# Antibody Fv variants against a transposase IS110-like N-terminal domain-containing protein

Target sequence: MDVVHPRCAGIDCSKKDAKVCVRIQGHGRRGASSTVTTWGAMTSQILALREHLIAQKVTCVVIESTSDYWKPFYYLLDDELNMMLINASRVRNVPGRKTDVSDAAWLADLGAHGLVTASLVPPPPIRVGGK

Starting Fv, with heavy chain (HC) and light chain (LC) each numbered sequentially: VH: QVQLQESGPGLVKPSQTLSLTCSFSGFSLSTTNFRVGWIRQPSGKGLEWLAHINWIDNKRYNPSLKSRLTISKDTSKNQVSLKITSVTAADTAVYFCAHSPPYINGYAYWGQGTLVTVSS VL: DIQMTQSTSSLSASVGDRVTITCRASQSISGLLNWYQQKPGKAVKLLIYYADKLASGVPSRFSGSGSGTDYTLTISSLQQEDFATYFCQQSRSTPRTFGQGTKLEIK

This is the structural model for those sequences.
């Protein structure tokens, strides 16, 4: 499977924080490297995450919509970063995936390979979290 | 085939409000994670970004014009609109709307532009 | 605001030439740089995004490079249809800002 975003991030949000994986496609003998960090959901921490991701030169950021916890991150990151909001049920149905992975590393892997951008743009995520 | 079309008044008198509409075909704003911007170009001059709006109603304005600008969407009509209040001759330009599809971070689709002249 | 400067307002070149157009940002934009082509009577066309990513349908003779504050657009072998004005634009922050443009004239 071809890599279309050699520098990609995945964001797995929870109530208090988010796990963020930056996946960087390796050079030569090195495969992909993945670094996971934890960021709080307060505005100052999300803005710091924004600067971190820009400094890492990511070209795609994948975030899942299984709750309302993604919204502060999406709203603050969207202008400068290439945000891809995905539905958790579509993530679970991707071929070769057998377990539920709200894992930031798996989201980054999907983004790196364009697995969620080859199809139609999904409807607005207004049904997530009882919305 | 994605297409954008600007619609505007052509001629506007000074101090009036300029209203512009961008209509879309080839996709639906109600089902697309869109970001739509407005850009203008005075005759023989460069491009000036005015505003953008995205599918979750996140709005940004050029601070040099912010108090005069209002951007809005009507997804049921498949349209994005821009208003500019208190126009002067300096607002005479060709006005473009443009769409940035997901993860491109650039305006991949542009309308042909509509000329607006501010004159008595 | 981030100012974008294209120091060359016009260039003349012959078909087959290698052409380079430069763009400088007033502060680092970390590769969040797009290039556009504007021809009279046609819609503006995105050529390059993220400094070096070729947009869909754009011929491979177009390429982008650069980092930090300094960016270039290169046309490896100029064609007659490449007569146009070229603009750079930063997406690092709002307001989005454009260079003044470089008009490419073919001899």
């Amino acid at each position: 499977m071809d890599v279309v975003h050699p520098r990609c991030a995945g964001i797995d949000c929870s109530k208090k924080d988010a796990k963020v994986c930056v996946r960087i496609q390796g050079h030569g003998r090195r495969g992909a490297s993945s670094t996971v960090t934890t960021w709080g959901a307060m505005t100052s921490q999300i803005l710091a995450l924004r600067e971190h991701l820009i400094a890492q030169k990511v070209t795609c950021v994948v975030i899942e919509s299984t709750s309302d916890y993604w919204k502060p991150f999406y709203y603050l990151l969207d202008d400068e970063l290439n945000m891809m909001l995905i539905n958790a049920s579509r993530v679970r149905n991707v071929p070769g995936r057998k377990t539920d992975v709200s894992d930031a590393a798996w989201l980054a892997d999907l983004g790196a390979h364009g697995l969620v951008t080859a199809s139609l743009v999904p409807p607005p995520p207004i049904r997530v979290g009882g919305k | 085939q994605v297409q954008l079309q600007e619609s505007g008044p052509g001629l506007v008198k000074p101090s009036q409000t300029l209203s512009l509409t961008c209509s879309f075909s080839g996709f639906s704003l109600s089902t697309t994670n869109f970001r739509v911007g407005w850009i203008r170009q005075p005759s023989g001059k460069g491009l000036e970004w005015l505003a953008h709006i995205n599918w979750i109603d996140n709005k940004r304005y050029n601070p040099s014009l912010k108090s005069r600008l209002t951007i809005s969407k009507d997804t049921s009509k498949n349209q994005v609109s821009l208003k500019i209040t208190s126009v002067t001759a300096a607002d005479t330009a060709v006005y473009f709307c443009a769409h940035s599809p997901p993860y491109i971070n650039g305006y991949a689709y542009w309308g042909q532009g509509t000329l607006v002249t501010v004159s008595s | 605001d981030i100012q974008m400067t294209q120091s060359t307002s016009s260039l003349s070149a012959s078909v087959g030439d290698r052409v380079t157009i430069t763009c400088r940002a007033s502060q680092s934009i970390s590769g969040l740089l797009n290039w556009y082509q504007q021809k009279p009577g046609k819609a503006v066309k995105l050529l390059i995004y993220y400094a070096d990513k070729l947009a869909s349908g754009v011929p491979s003779r177009f390429s982008g490079s650069g980092s930090g504050t300094d960016y270039t657009l290169t046309i490896s072998s100029l064609q007659q249809e490449d007569f146009a004005t070229y603009f750079c634009q930063q997406s690092r922050s709002t307001p989005r800002t454009f260079g003044q443009g470089t008009k490419l004239e073919i001899k």

All structures and effects on binding described here came from computational prediction, not laboratory measurement.

## Trial 1: LC L32N

The LC L32N variant was predicted to bind less tightly than the starting design, which remained the incumbent. LC Leu32 in CDR-L1 had only grazed target Ile54 and Glu80, yet with asparagine there, no reliable pose emerged. A nonpolar side chain may suit that spot, though so light a contact explained little.

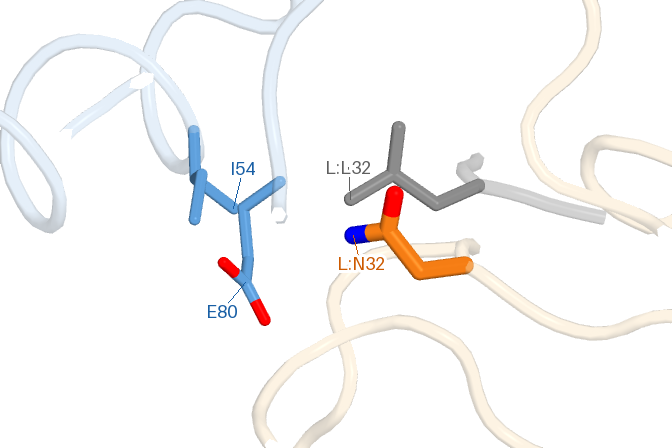
LC L32N, with the old side chain in gray, the new one in orange, and target Ile54 and Glu80 in blue. These views use one predicted model apiece and draw its polar contacts as dashes; some don't hold up in repeat predictions, and the text doesn't count them.

## Trial 2: HC N58H, Y103F, A108T

Together, HC N58H, Y103F and A108T greatly strengthened the predicted association and were carried forward. In CDR-H3, HC Tyr103 had rested against target His5, Met84 and Thr117. Phenylalanine kept His5 and Met84, reached Cys60, and hydrogen-bonded through its backbone to target Asn82. Dropping the hydroxyl plausibly suited this largely nonpolar patch.

In CDR-H2, HC His58 traded asparagine's bond to the target Tyr75 backbone for packing on that residue and a hydrogen bond to Asp78. HC position 108 made no lasting contact either way. No single edit could be credited.

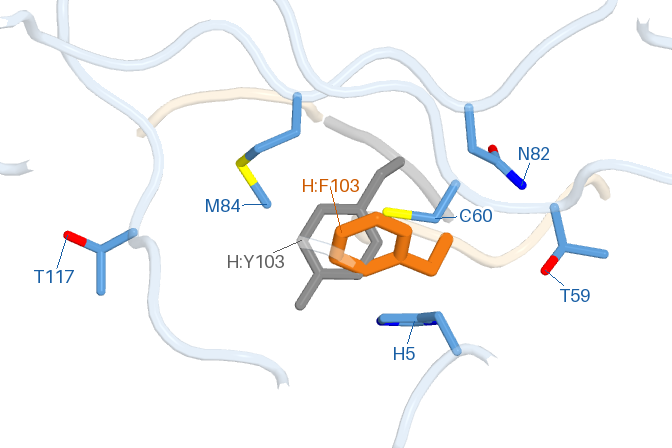
HC Y103F among target His5, Cys60, Asn82, Met84 and Thr117.

## Trial 3: HC R35Q, Y61H; LC R92Q

In the modelled complex, the variant with HC R35Q, HC Y61H and LC R92Q was predicted to bind far less favorably than the incumbent and could not be placed reliably. HC Arg35 in CDR-H1 had formed a salt bridge with target Asp78, as had LC Arg92 in CDR-L3 with target Glu51. Neutral glutamine cannot replace those charge pairs, a likelier cause than the change at HC Tyr61, which had no stable contact.

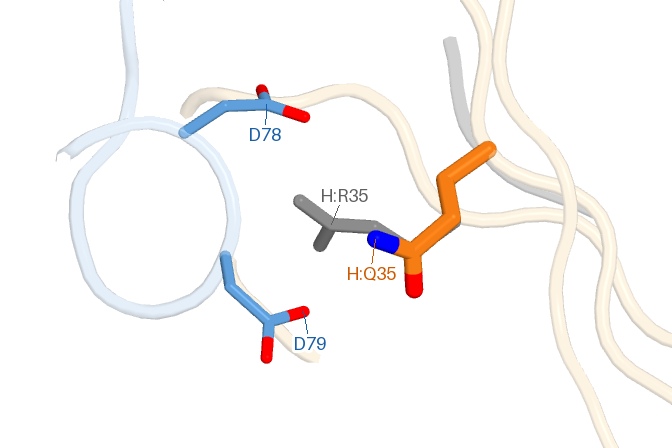
HC R35Q near target Asp78 and Asp79, with the variant overlaid on the earlier pose.

## Trial 4: HC N105M

The HC N105M variant was predicted to bind about as tightly as the incumbent and was not kept. HC Asn105 in CDR-H3 had brushed target Asp79, Glu80 and Asn82, whereas methionine lay against Glu80, Leu81 and Asn82. Covering such a polar stretch may have cost as much as the packing gained.

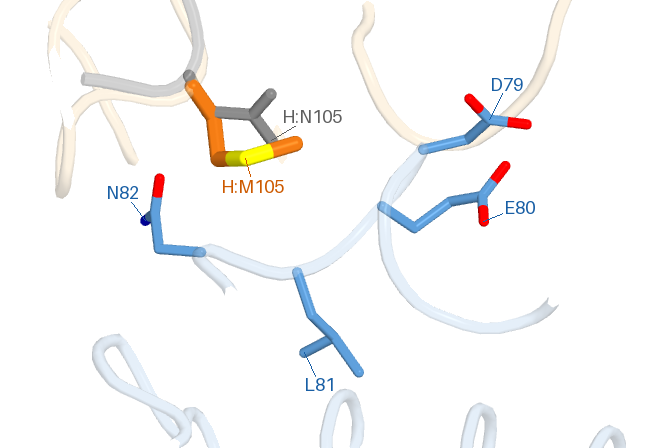
HC N105M beside target Asp79, Glu80, Leu81 and Asn82.

## Trial 5: LC Y50F, R92H, S93Q

Relative to the incumbent, LC Y50F, R92H and S93Q greatly weakened the modelled association. LC Tyr50 in CDR-L2 had contacted target Thr59 and hydrogen-bonded to Asn82, while LC Arg92 had engaged target Glu51 and Ile54. Neither replacement held a contact, and LC Gln93 only skimmed target Asp79. The pose shifted and HC contacts loosened too, perhaps because the lost charge and hydroxyl had helped orient the Fv.

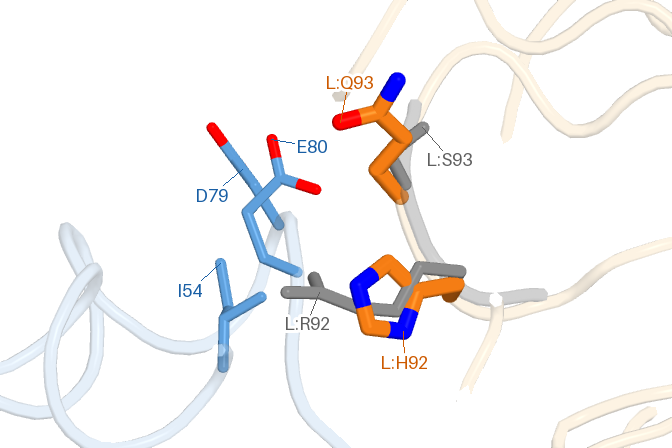
LC R92H and S93Q near target Ile54, Asp79 and Glu80, with the old binder overlaid on the new pose.

## Trial 6: HC F103S, I104N; LC R96Q

The variant with HC F103S, HC I104N and LC R96Q was computed to bind less favorably than the incumbent. Serine gave up the ring's packing against target His5, Cys60 and Met84, and LC Gln96 lost arginine's hydrogen bond to the target Asp79 backbone. HC position 104 stayed marginal. Either loss could have driven the accompanying shift in pose.

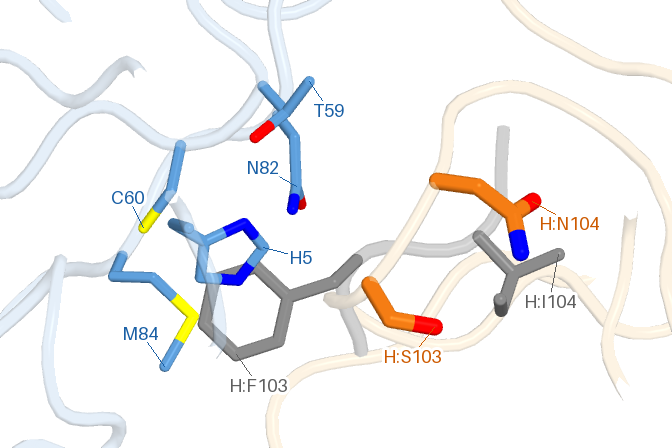
HC F103S and I104N near target His5, Cys60, Asn82 and Met84.

## Trial 7: HC T32S, F103Y; LC S91D

With HC T32S, HC F103Y and LC S91D, the Fv was predicted to bind less tightly than the incumbent. It adopted a different pose, in which HC Tyr103 lay on target Glu51 and Ala55, and HC Ser32 lacked threonine's contact with target Ala118. LC Asp91 sat near target Glu51 and Glu80, suggesting charge repulsion as one contributor.

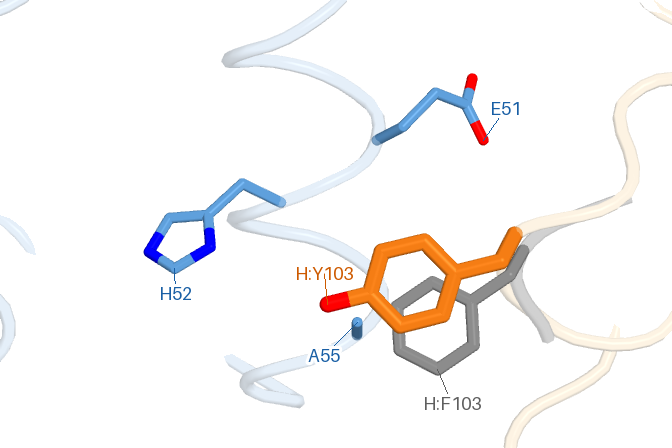
HC F103Y near target Glu51, His52 and Ala55, with the old binder overlaid on the new pose.

## Trial 8: HC R35N, W55I, K59W

HC R35N, W55I and K59W sharply weakened the computed association relative to the incumbent. The pose shifted, and the salt bridge to target Asp78 disappeared. HC Trp55 in CDR-H2 had hydrogen-bonded to target Tyr74 and covered Leu85 and Val121, but isoleucine, smaller and without a side-chain donor, merely grazed Ser119. HC Trp59 also lost lysine's contact with target Lys131, so the damage may have been shared.

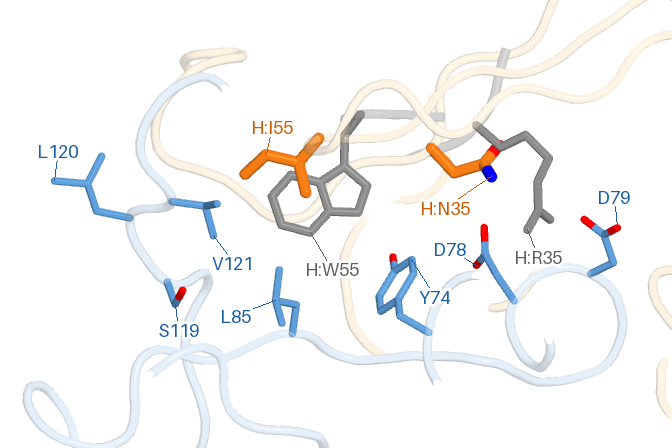
HC W55I and R35N with target Tyr74, Asp78, Leu85, Ser119 and Val121.

## Trial 9: LC T94H

In simulations, the LC T94H variant was predicted to bind more favorably and became the incumbent. LC Thr94 in CDR-L3 had scarcely reached target Asp79 and Glu80. Histidine both packed against Asp79 and hydrogen-bonded to it, so a longer polar side chain apparently bridged the gap. CDR-H3 also gained contacts with target Val62, Asn82 and Met84, although hydrogen bonds from HC His58 and LC Tyr50 were lost.

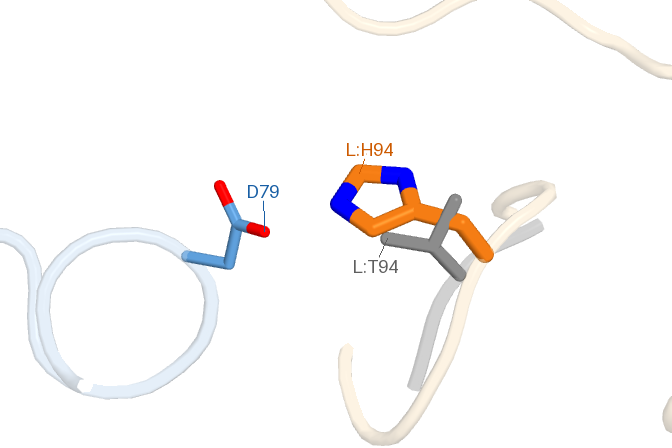
LC T94H beside target Asp79.

## Trial 10: HC T32L; LC L32N, R92K

The variant combining HC T32L, LC L32N and LC R92K was predicted to bind far less tightly than the incumbent and had no dependable pose. HC Thr32 had been peripheral, but LC Leu32 had packed against target Ile54 and Glu80, and LC Arg92 had paired with target Glu51. Lysine preserved the charge, while L32N had already hurt alone, making it the leading suspect.

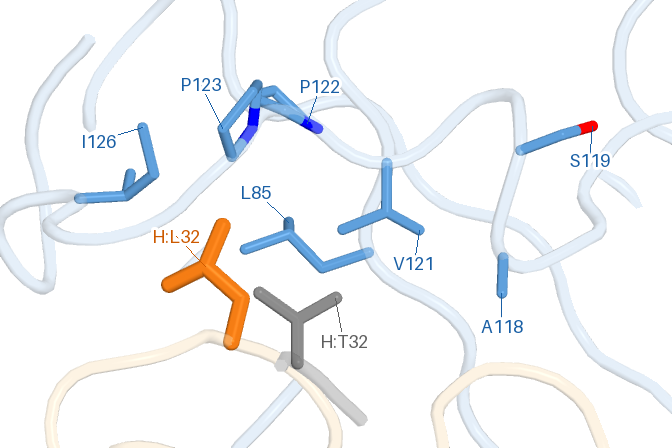
HC T32L near target Leu85, Ala118, Ser119 and Val121.

## Trial 11: HC F103G

Relative to the incumbent, HC F103G greatly weakened the predicted association. Glycine retained a backbone hydrogen bond to target Asn82 but surrendered all packing on His5, Cys60, Val62 and Met84, and other HC contacts fell away. This lone edit pointed to the ring's importance, although added loop flexibility may also have mattered.

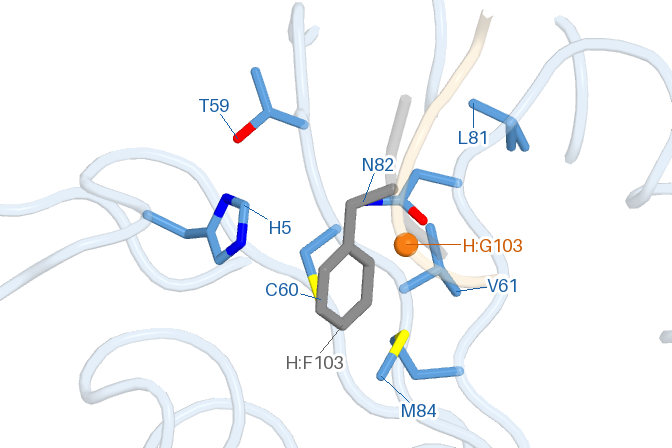
HC F103G facing target His5, Cys60, Asn82 and Met84.

## Trial 12: HC R35E, I56M; LC S91D

The variant with HC R35E, HC I56M and LC S91D was computed to bind far less favorably than the incumbent and yielded no trustworthy pose. HC Arg35 had paired with target Asp78, and LC Ser91 had bordered target Glu80, so both new carboxylates probably met repulsion. HC Ile56 had nestled against target Trp70, Tyr74 and Tyr75, but methionine's effect could not be separated.

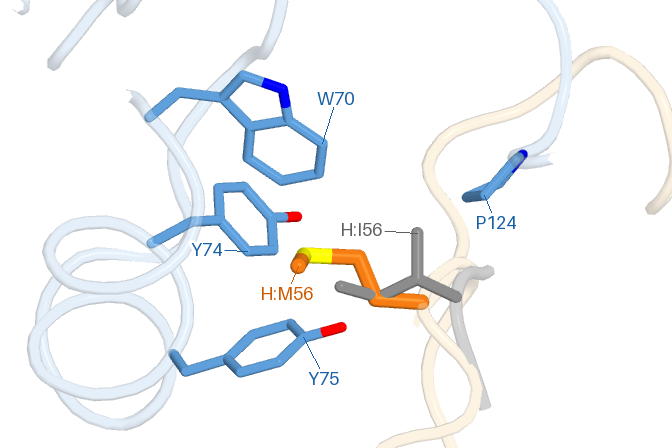
HC I56M near target Trp70, Tyr74 and Tyr75, with the variant overlaid on the earlier pose.

## Trial 13: HC N33Y

The HC N33Y variant was predicted to bind much less tightly than the incumbent. HC Asn33 in CDR-H1 had hydrogen-bonded to the backbone of target Leu85. Tyrosine found no stable partner and the Fv docked differently, suggesting that the ring did not fit where the amide had.

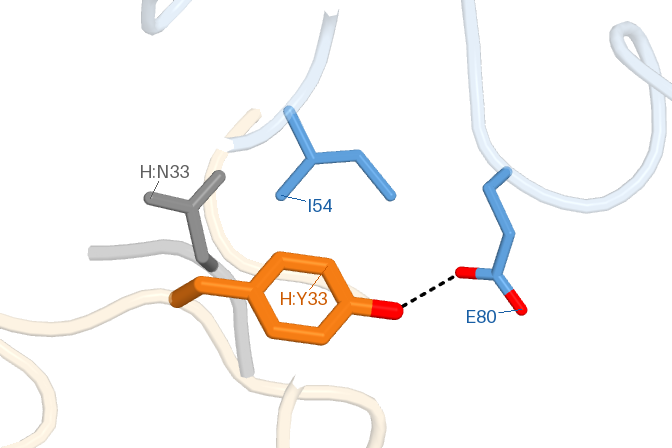
HC N33Y with target Ile54 and Glu80, with the old binder overlaid on the new pose.

## Trial 14: HC N33Q; LC Y50L, K53F

HC N33Q, LC Y50L and LC K53F strengthened the computed association and were carried into the new incumbent. HC Gln33 kept the bond to the target Leu85 backbone, added one to the Ser119 backbone, and packed against Leu85 and Ala118. Its extra methylene seemingly gave the amide useful reach.

In CDR-L2, LC Leu50 stayed on target Thr59 but lost tyrosine's bond to the Glu80 backbone. LC Phe53 settled against target Lys57 and Thr59, where lysine had made little contact, and LC Asp52 gained a salt bridge to that Lys57. Some HC contacts were lost, and the net gain belonged to the edits jointly.

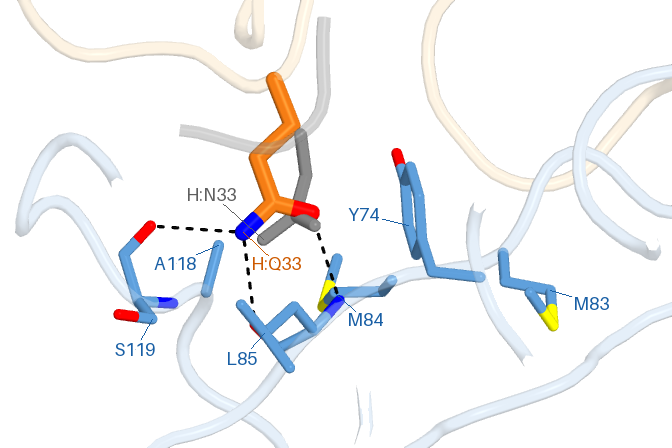
HC N33Q among target Met84, Leu85, Ala118 and Ser119.

## Trial 15: LC S30I

In simulations, the LC S30I variant was predicted to bind less favorably than the incumbent. Isoleucine in CDR-L1 packed against target Ile54, which serine had only brushed. Elsewhere, HC His58 lost its packing on target Tyr75 and HC Asn105 lost contacts with target Asp79 and Glu80, while other hydrogen bonds formed. These mixed changes did not clearly explain the result.

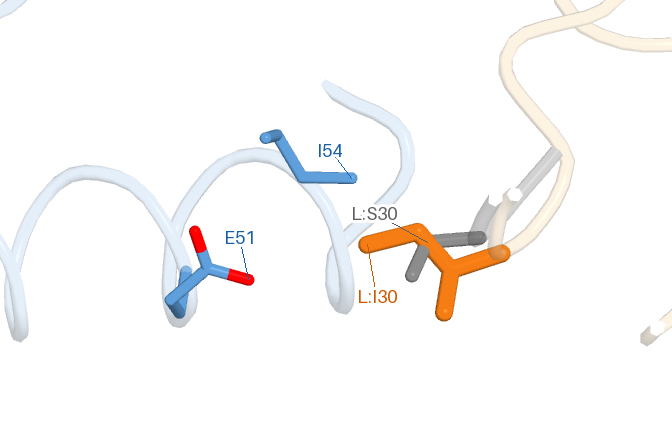
LC S30I beside target Glu51 and Ile54.

## Trial 16: HC H52K, W55F, I56G

Relative to the incumbent, HC H52K, W55F and I56G greatly weakened the predicted association. HC Lys52 gained a salt bridge to target Asp78. However, HC Phe55 lost tryptophan's bond to target Tyr74 and moved from Leu85 to Leu120, and HC Gly56 gave up packing on target Trp70, Tyr74, Tyr75 and Pro123. The new charge pair apparently could not compensate.

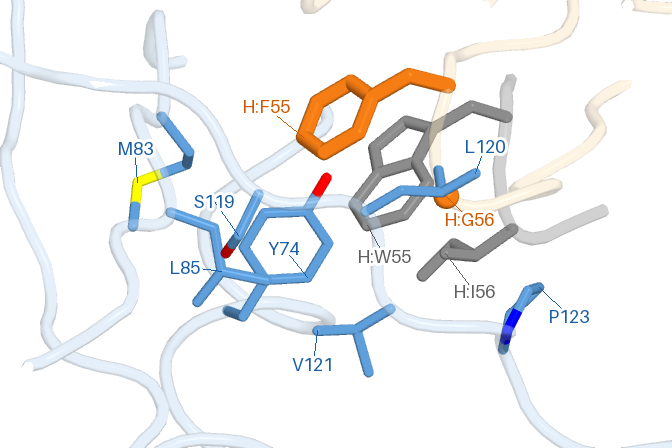
HC W55F and I56G near target Tyr74, Leu85, Leu120 and Pro123.

## Trial 17: HC F103G

Made on the updated incumbent, the HC F103G variant was predicted to bind less tightly. Glycine formed a backbone hydrogen bond with target Asn82 but lost the packing on His5, Cys60, Val61, Val62 and Met84. The penalty was milder than in trial 11, possibly cushioned by contacts gained since.

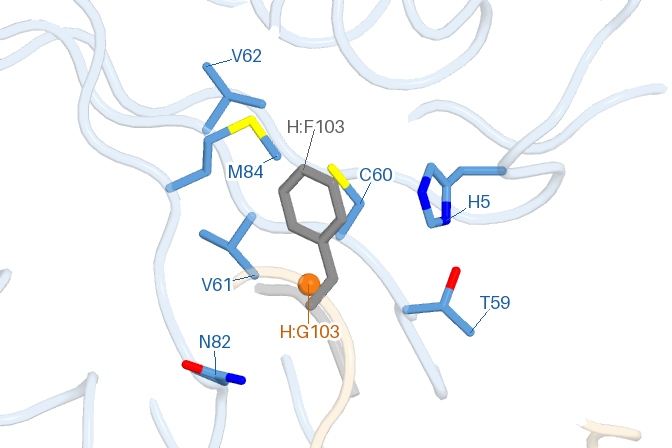
HC F103G facing target His5, Cys60, Val61, Val62 and Met84.

## The best design and what the predictions favor

The trial 14 design was best overall, with far stronger predicted binding than the start. It carried HC N33Q, N58H, Y103F and A108T, plus LC Y50L, K53F and T94H.

Final sequence: VH: QVQLQESGPGLVKPSQTLSLTCSFSGFSLSTTQFRVGWIRQPSGKGLEWLAHINWIDHKRYNPSLKSRLTISKDTSKNQVSLKITSVTAADTAVYFCAHSPPFINGYTYWGQGTLVTVSS VL: DIQMTQSTSSLSASVGDRVTITCRASQSISGLLNWYQQKPGKAVKLLIYLADFLASGVPSRFSGSGSGTDYTLTISSLQQEDFATYFCQQSRSHPRTFGQGTKLEIK

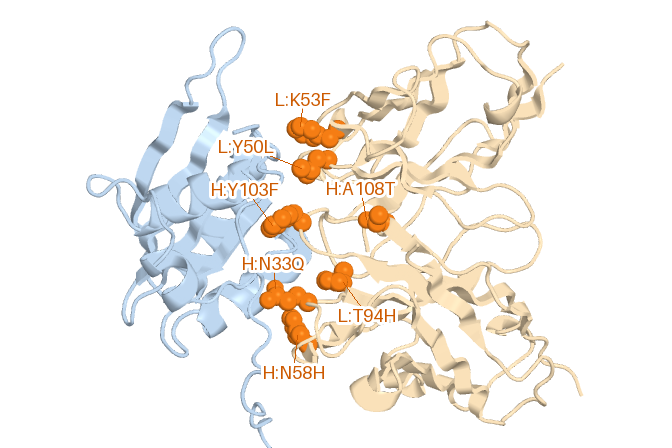
The final complex, with the target in pale blue, the binder in pale orange, and side chains that differ from the start as orange spheres.

Against the target's acidic residues, the predictions favored positive charges and hydrogen-bond donors: HC Arg35 for Asp78, LC Arg92 for Glu51, and HC Arg60, LC His94 and LC Arg96 for Asp79. The target backbone at Leu85 and Ser119 suited an amide, HC Gln33.

For packing, they favored HC Phe103 on the target's Cys60 and Met84 patch, HC Trp55 and Ile56 around target Tyr74, LC Leu32 on target Ile54, and LC Leu50 and Phe53 on target Thr59. Several of these preferences rested on combined edits or contacts alone.

The predictions disfavored shrinking HC Phe103, tyrosine at HC 33, asparagine at LC 32, and combinations that removed interface arginines or placed acids at HC 35 or LC 91. Extra nonpolar contact was not enough in itself, since methionine at HC 105 brought no predicted gain and isoleucine at LC 30 brought a loss.